# An antibody Fv against a DUF3037 domain-containing protein

## The starting design

The starting design is an antibody Fv that sits across strands and helices of a DUF3037 domain-containing protein.

Target sequence: MPAGEPFAYAVLRVIPDLERGECVNAGVVLFCRRARFLEARTAVDEARLHALAPTADGVAIAAYLRTLELIAAGDPAGGPVAAQEPSERFHWLVAPASTIVQPSTVHTGLTQDAPATLTRLMTRLVG

Starting Fv: VH: QVQLQESGPGLVKPSETLSLTCTVSGGGSIEGGYFWTWIRQSPGKGLEWIGHIFGGEYTEYNPSLKSRLTISIDTSKTQFSLKLSSVTAADTAIYYCVRVDFIRLYLIWGQGTMVTVSS VL: DIQMTQSPSSLSASVGDRVTITCQASQDIYDDLNWYQQKPGKAPKLLIYDAKKLQTGVPSRFSGSGSGTDFTFTISSLQPEDIATYFCQHDYDLPTAFGGGTKVEIK

In silico complex, binder last:
């Protein structure tokens, strides 16, 4: 198969009770430097979230995930980090955190179509 | 601090295989976000990208060398290697191993090792 | 393959002088151009990436400009520690390639 462009991604996980550490996958952030592509997509399965944590604040979680999407897009509504270069925004989005939404470790691969790869990863890992 | 060190014979006979190993020390795994790269520098030809491996399996090679070249990685030993077959005097150079963070473009270079191809 | 033509091949300047080095790509590489410094006996060090962005820890007297096919590297006020050979490199496609280098010396 022909080689593609290198990319990096992380899964965005919701951990509603940090002491318990149980999580549900709720998004993917993907960066492909040569395609000049950075996007985070999020989707919360409310049934899974409530099965895991019946008292979780789904509205607050969704708002936080939306902020991550805005930061990835470079939208000023996402705050000061959104003004940084894409590589710095990705670095920030995948930095280890102890918040309710946390990134996985970074994974890499090759893509010939970064948006399509993000769609496939959302289906496989979040969907 | 992460450090890279090249090792291998400094003298290789024409038509034989040049084999180098880069040992990665100073912590950190071989995971995510890096090109494990070989670059060489000859006195008359300057700097030349040889190739790299990333993700434990994906290789990309300079087309001028591709038919003679193998780059591999052993993640359990935090080492990666270069094999270049059928060498000639044109392959005499300083060989560098380089870790390239392809997200932030931070580079860590080895010290370089001189390889001479001669009878 | 994309070729990088770098000039001059060498230059001499006095401490405090402004030094300018150019690179030309054989095709449009947008801003995918890097500048490296190599001191004798040492591996190259990345100074500038994406034509004009300064790498962490690099002094502000170094700068880059240009896009497309014509690129310029500048040292605004040459210091004694800047004696080195400087290289451009495109990173637009594979194989990536380096310019021939510019040796900078003090008069």
């Amino acid at each position: 198969m022909p080689a593609g462009e290198p990319f990096a991604y992380a899964v965005l996980r919701v951990i509603p009770d940090l002491e318990r550490g149980e999580c549900v996958n709720a998004g993917v952030v993907l960066f492909c430097r040569r395609a000049r592509f950075l996007e985070a997509r999020t989707a919360v399965d409310e049934a899974r979230l409530h099965a895991l944590a019946p008292t979780a604040d789904g509205v607050a979680i969704a708002a936080y995930l939306r902020t991550l999407e805005l930061i990835a897009a470079g939208d000023p509504a996402g705050g000061p980090v959104a003004a940084q270069e894409p590589s710095e925004r990705f670095h920030w989005l995948v930095a280890p955190a102890s918040t309710i939404v946390q990134p996985s470790t970074v994974h890499t691969g090759l893509t010939q179509d970064a948006p399509a790869t993000l769609t496939r990863l959302m289906t496989r890992l979040v969907g | 601090q992460v450090q890279l060190q090249e090792s291998g014979p400094g003298l290789v006979k024409p038509s034989e295989t040049l084999s180098l190993t880069c040992t990665v020390s100073g912590g950190g795994s071989i995971e995510g976000g890096y090109f494990w790269t070989w670059i060489r520098q000859s006195p008359g030809k300057g700097l030349e990208w040889i190739g790299h491996i990333f993700g434990g399996e994906y290789t990309e090679y300079n087309p001028s060398l591709k038919s003679r070249l193998t780059i591999s990685i052993d993640t359990s030993k935090t080492q990666f290697s270069l094999k270049l077959s059928s060498v000639t005097a044109a392959d005499t150079a300083i060989y560098y191993c380089v870790r390239v963070d392809f997200i932030r473009l931070y580079l860590i270079w080895g010290q370089g090792t001189m390889v001479t191809v001669s009878s | 393959d994309i070729q990088m033509t770098q000039s001059p091949s060498s230059l001499s300047a006095s401490v405090g002088d402004r030094v300018t080095i150019t690179c030309q790509a054989s095709q449009d590489i947008y801003d995918d151009l890097n500048w490296y410094q190599q001191k004798p006996g040492k591996a190259p060090k990345l100074l500038i990436y994406d034509a004009k962005k300064l790498q962490t820890g690099v002094p502000s007297r170094f700068s880059g400009s240009g896009s497309g096919t014509d690129f310029t590297f500048t040292i605004s006020s040459l210091q004694p520690e800047d004696i080195a050979t400087y290289f451009c490199q495109h990173d637009y496609d594979l194989p990536t390639a380096f310019g021939g280098g510019t040796k900078v010396e003090i008069k």

Numbering is sequential along each chain. Heavy-chain Phe35, Phe54, Tyr58 and Phe102 cover a strand surface around target Pro6 and Leu110. In CDR-H3, Ile103 reaches target Ala8, Phe31 and Phe90, Arg104 engages target Glu88 and His91, and Leu105 lies against target Arg33. Light-chain aspartates pair with target Arg33 and Arg36, and light-chain Lys53 with target Glu85.

All structures are predicted, and each mutation's effect is inferred from a computed assessment of the interface, not measured. Every candidate is built from, and compared with, the incumbent, the best design so far.

## Light-chain Asp32Tyr

Asp32, in CDR-L1, forms a salt bridge with target Arg36. With tyrosine here, predicted affinity rises, and the candidate becomes the incumbent. Tyr32 lies against Arg36 and hydrogen-bonds both to it and to the backbone of target Arg34. This mix of packing and polar contact probably outweighs the lost charge pair.

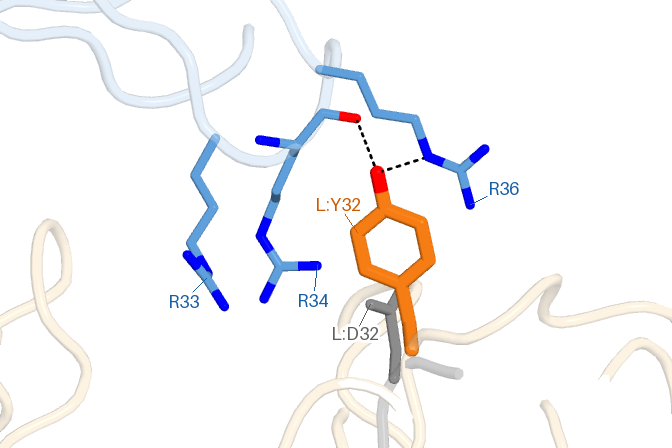
Light-chain Asp32Tyr beside target Arg33, Arg34 and Arg36, with the old side chain gray, the new one orange and target residues blue. These views use one predicted model apiece and draw its polar contacts as dashes; some don't hold up in repeat predictions, and the text doesn't count them.

## Heavy-chain Phe54Pro

Phe54, in CDR-H2, rests on target Pro6, Thr108, Gly109 and Leu110. The proline candidate ranks far lower. Proline keeps no lasting hold on the target, probably because its small ring cannot reach the strands, and it may also distort the loop.

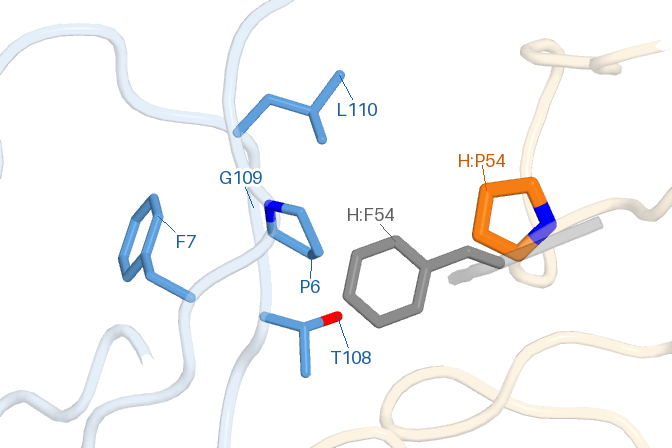
Heavy-chain Phe54Pro with target Pro6, Phe7 and Thr108 to Leu110.

## Heavy-chain Leu105Gly and light-chain Tyr32Phe

Heavy-chain Leu105 leans on target Arg33, while light-chain Tyr32 hydrogen-bonds to target Arg34 and Arg36. Together the mutations are predicted to diminish binding sharply. Gly105 loses contact, and Phe32 touches Arg33 and Arg36 without hydrogen bonds. Light-chain Asp91 also switches from Arg34 to Arg33. Either the missing leucine or the missing hydroxyl could contribute.

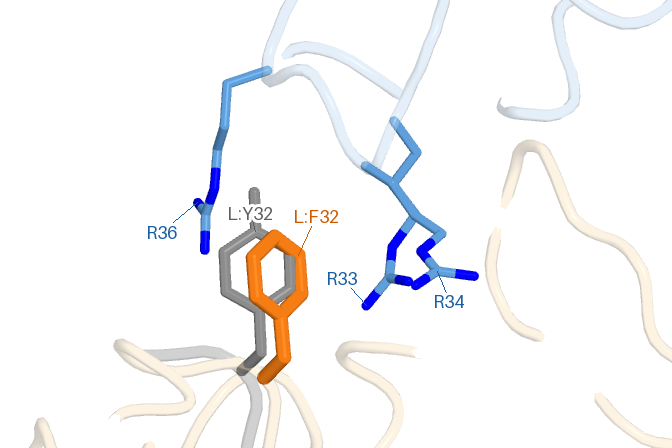
Light-chain Tyr32Phe with target Arg33, Arg34 and Arg36.

## Heavy-chain Leu105Phe

The leucine against target Arg33 now becomes an aromatic residue. This candidate is expected to be a weaker binder. Phe105 still meets Arg33, which gains a salt bridge to light-chain Asp91, so the contacts do not explain the decline. A broad, rigid ring may simply fit less well.

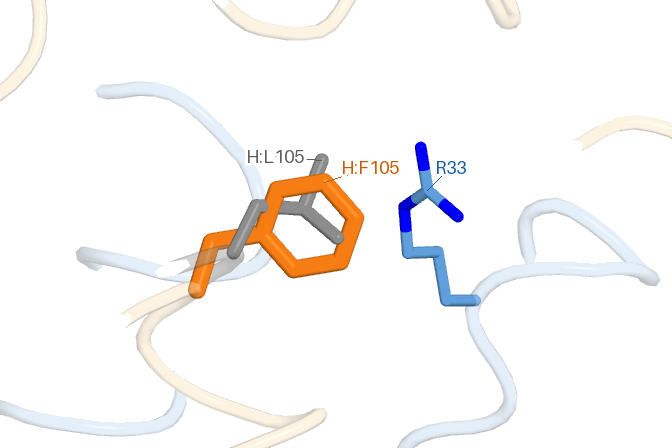
Heavy-chain Leu105Phe beside target Arg33.

## Heavy-chain Gly32Pro and light-chain Asp93Ser

Gly32 in CDR-H1 only grazes target Thr108, as Asp93 in CDR-L3 does target Arg34. The pair is predicted to boost binding, and both mutations are carried forward. The new residues remain just as peripheral. Proline might stiffen its loop, but the contacts offer no explanation, and neither mutation can be credited alone.

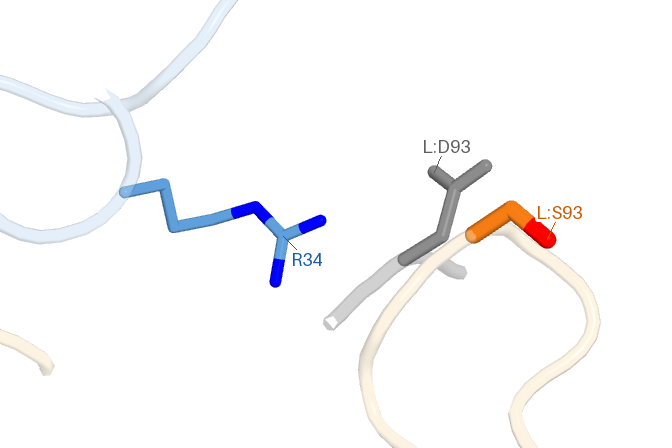
Light-chain Asp93Ser near target Arg34.

## Heavy-chain Tyr58Asp and light-chain Thr96Val

Tyr58 in CDR-H2 lies on target Leu110, whereas Thr96 in CDR-L3 has no consistent target partner. Predicted affinity falls steeply. Asp58 still meets Leu110 and Val96 stays out of contact, but target Arg33 loses its hydrogen bond to the backbone of heavy-chain Ile103 and pairs with light-chain Asp91. The damage may therefore be indirect, through shifted loops.

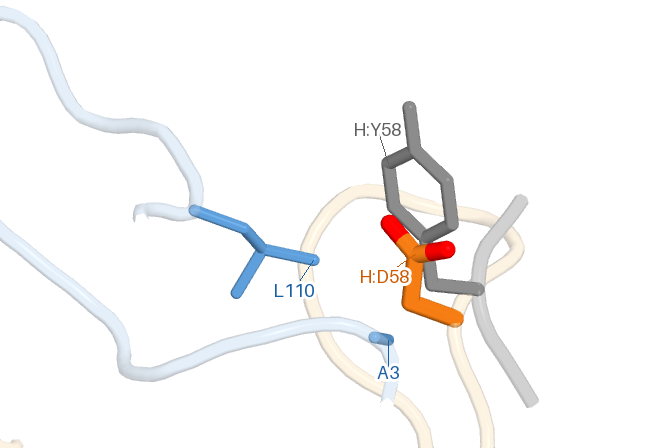
Heavy-chain Tyr58Asp with target Ala3 and Leu110.

## Heavy-chain Tyr58Asp alone

The tyrosine on target Leu110 is again replaced, now with light-chain Thr96 intact. The candidate ranks about level, and the incumbent stays. Asp58 merely brushes target Ala3 and Leu110, so the ring appears dispensable. The preceding fall thus points to Thr96Val, alone or in combination.

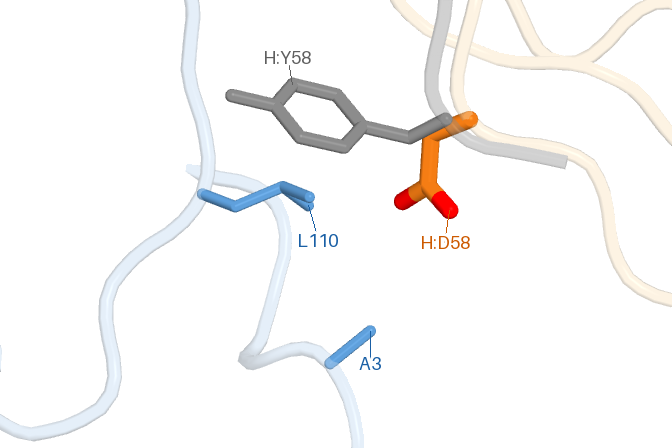
Heavy-chain Tyr58Asp near target Ala3 and Leu110.

## Heavy-chain Glu60Asn

Glu60, in CDR-H2, makes only glancing contact with target Ala3. Predicted affinity is essentially unchanged, and the mutation is not kept. Asn60 has no persistent contact, which suggests that the charge at this edge contributes little.

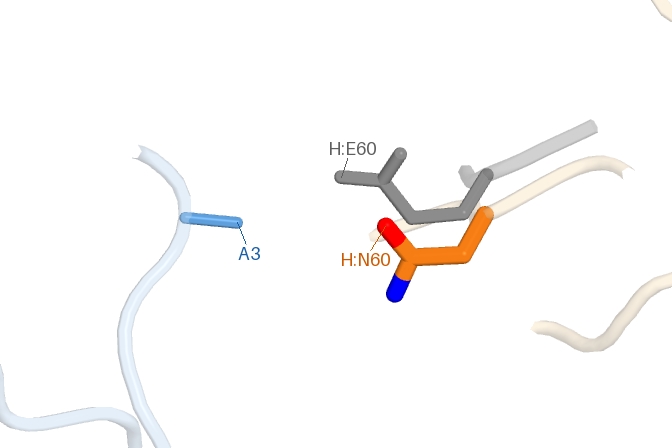
Heavy-chain Glu60Asn near target Ala3.

## Heavy-chain Phe54Leu and light-chain Tyr92Lys

Heavy-chain Phe54 covers target Pro6, Gly109 and Leu110, and the backbone of light-chain Tyr92 hydrogen-bonds to target Arg34. The candidate ranks lower. Lys92 preserves that bond, which needs no particular side chain, but Leu54 reaches only Pro6. Reduced coverage of the strands is a plausible cause, though this pair cannot establish it.

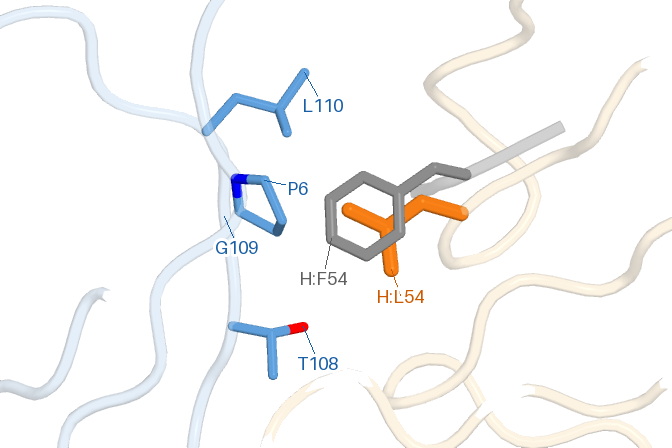
Heavy-chain Phe54Leu with target Pro6 and Thr108 to Leu110.

## Heavy-chain Phe54Leu alone

Only the ring over target Pro6, Gly109 and Leu110 is exchanged here. That suffices to lower predicted affinity. Leu54 touches Pro6 and Leu110 but misses Gly109. As with proline, a smaller nonpolar side chain seems unable to replace a flat aromatic face.

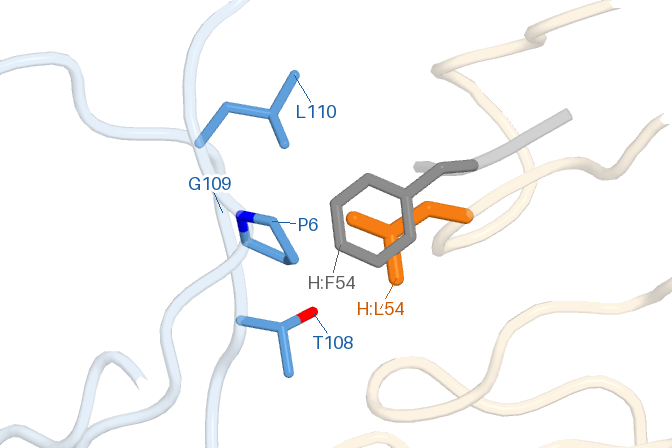
Heavy-chain Phe54Leu beside target Pro6, Thr108, Gly109 and Leu110.

## Heavy-chain Gly33Ile

Gly33, in CDR-H1, scarcely reaches target Thr108. The isoleucine candidate is expected to be a stronger binder and becomes the incumbent. Ile33 settles against target Val106, while heavy-chain Pro32 now rests on Thr108 and makes a backbone hydrogen bond to it. Heavy-chain Tyr58 also reaches target Gly109.

The wider nonpolar footprint apparently outweighs the losses: heavy-chain Ile103 leaves target Ala8, and light-chain Tyr92 gives up its bond to target Arg34.

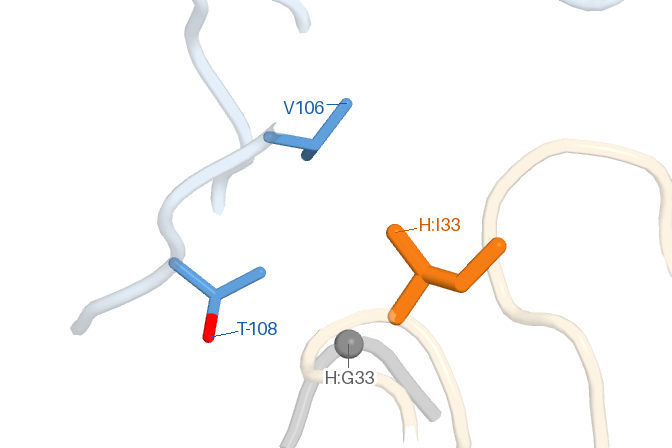
Heavy-chain Gly33Ile with target Val106 and Thr108, the old binder superimposed on the new pose.

## Heavy-chain Leu105Gly alone

This mutation removes the side chain lying against target Arg33. Predicted affinity falls a long way. Gly105 offers no stable contact, and the backbones of heavy-chain Phe102 and Ile103 lose their hydrogen bonds to Arg33. Light-chain Asp31 also ends up near the like-charged target Glu85. Leucine probably holds Arg33 and CDR-H3 in register, which flexible glycine cannot do.

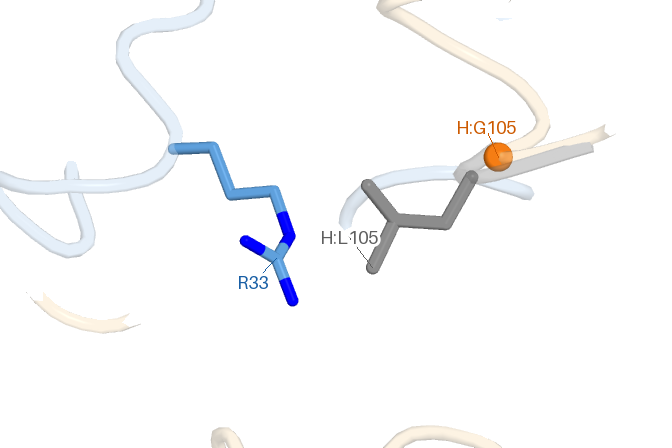
Heavy-chain Leu105Gly beside target Arg33.

## Heavy-chain Gly55Leu and Tyr58Asp

In CDR-H2, Gly55 skims target Thr108 and Tyr58 covers target Gly109 and Leu110. The ranking hardly moves, so the incumbent stands. Leu55 finds no regular partner, and Asp58 only grazes Leu110. Heavy-chain Ile33 and Ile103 part from target Val106 and Ser87, respectively, while light-chain Tyr92 regains its bond to target Arg34, perhaps in compensation.

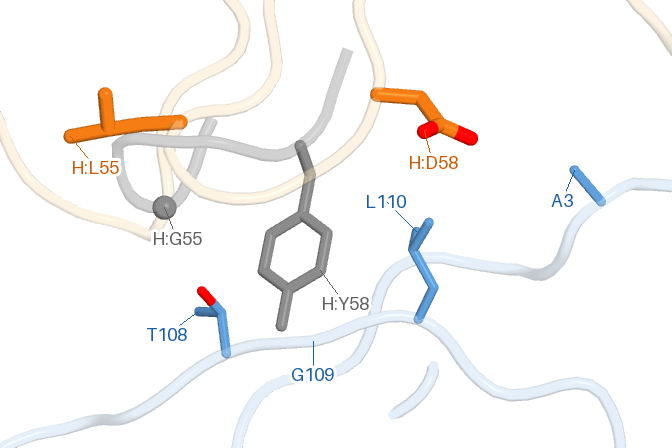
Heavy-chain Gly55Leu and Tyr58Asp with target Ala3 and Thr108 to Leu110.

## Heavy-chain Phe102Ile

Phe102 spans target Pro6, Phe7, Ala8 and Thr108, and its backbone bonds to target Arg33. Predicted binding stays about the same, and phenylalanine is retained. Ile102 keeps only Pro6, and neither it nor heavy-chain Ile103 bonds to Arg33. Ile103 recovers Ala8 and light-chain Tyr92 recovers target Arg34, but these gains only partly explain the tolerance.

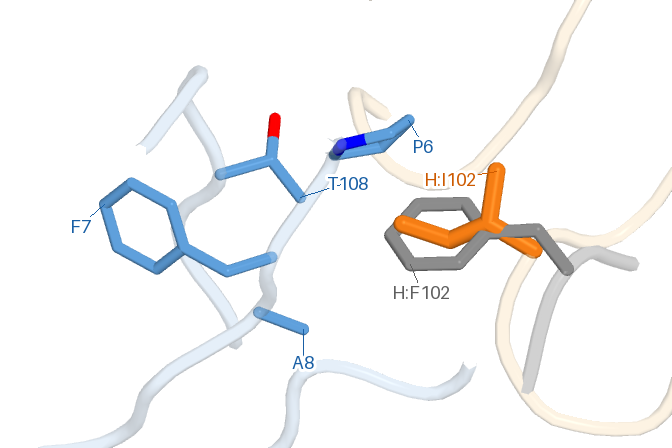
Heavy-chain Phe102Ile with target Pro6, Phe7, Ala8 and Thr108.

## Light-chain Asp50Glu

In the incumbent, Asp50 of CDR-L2 forms a salt bridge with target Arg36. The longer acid ranks about equally and is not adopted. Glu50 pairs with both target Arg33 and Arg36 and lies along the latter. The cost of ordering a more flexible side chain may cancel the added attraction.

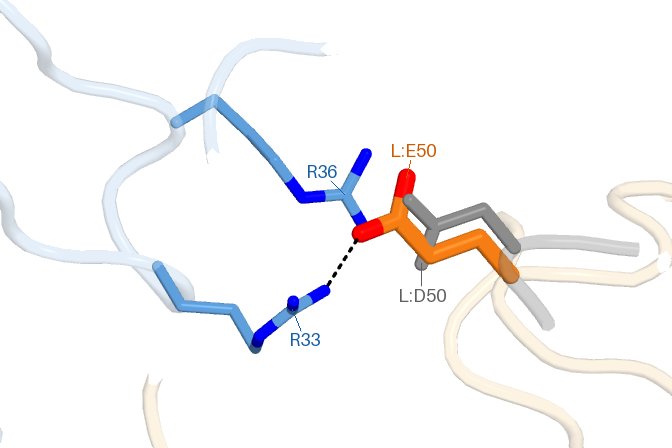
Light-chain Asp50Glu with target Arg33 and Arg36.

## Heavy-chain Phe54Leu and Leu105Gly

Phe54 sits on target Pro6 and Leu110, and Leu105 on target Arg33. Replacing both is expected to give a much weaker binder. Leu54 only skims the strands, and Gly105 disengages. Arg33 loses its bonds to the CDR-H3 backbone and engages light-chain Tyr32 and Asp91 instead, while light-chain Asp50 loses target Arg36. The result is consistent with each mutation's separate cost.

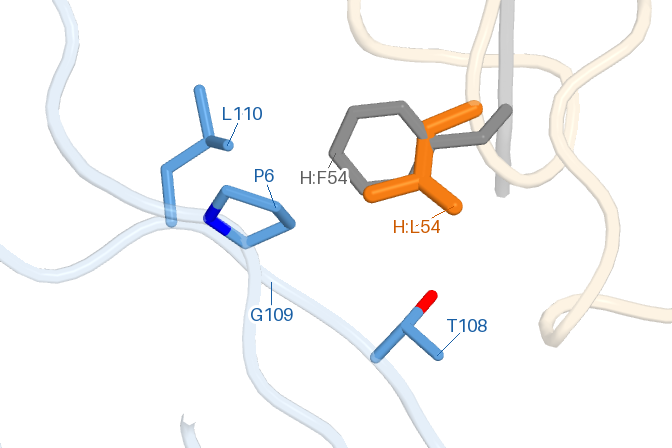
Heavy-chain Phe54Leu near target Pro6 and Thr108 to Leu110.

## The final design

The best design overall carries heavy-chain Gly32Pro and Gly33Ile with light-chain Asp32Tyr and Asp93Ser. It ranks far higher than the start, and its interface is predicted with confidence.

Final Fv: VH: QVQLQESGPGLVKPSETLSLTCTVSGGGSIEPIYFWTWIRQSPGKGLEWIGHIFGGEYTEYNPSLKSRLTISIDTSKTQFSLKLSSVTAADTAIYYCVRVDFIRLYLIWGQGTMVTVSS VL: DIQMTQSPSSLSASVGDRVTITCQASQDIYDYLNWYQQKPGKAPKLLIYDAKKLQTGVPSRFSGSGSGTDFTFTISSLQPEDIATYFCQHDYSLPTAFGGGTKVEIK

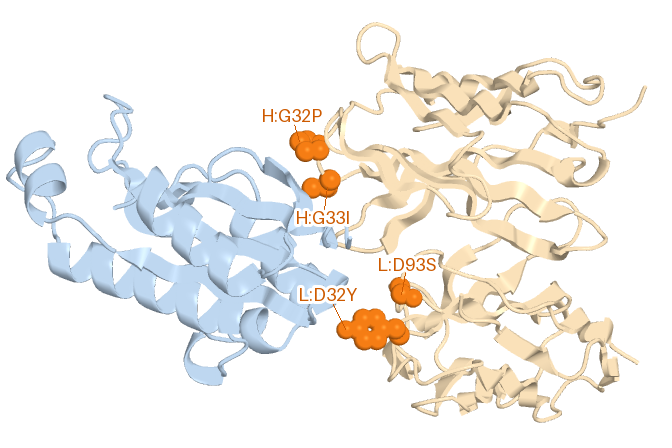
The final complex, with the target pale blue, the binder pale orange and side chains that differ from the start as orange spheres.

## What this target wants from a binder

The predictions favor broad nonpolar coverage of the target's strands. Heavy-chain position 54 does best with phenylalanine over target Pro6 and Leu110. Isoleucine at heavy-chain 33 extends that coverage to target Val106, with neighboring heavy-chain Pro32 on target Thr108.

At the target's arginine cluster, they favor shape as well as charge: leucine at heavy-chain 105 against Arg33, and tyrosine at light-chain 32 against Arg34 and Arg36, flanked by light-chain acids at 31, 50 and 91. Heavy-chain Phe35, Ile103 and Arg104 and light-chain Lys53 also carry the modelled interface, though no candidate varies them.

There is latitude for aspartate at heavy-chain 58, asparagine at heavy-chain 60, isoleucine at heavy-chain 102 and glutamate at light-chain 50, each without predicted gain. The predictions disfavor leucine and especially proline at heavy-chain 54, phenylalanine and especially glycine at heavy-chain 105, and light-chain Thr96Val, at least alongside heavy-chain Tyr58Asp.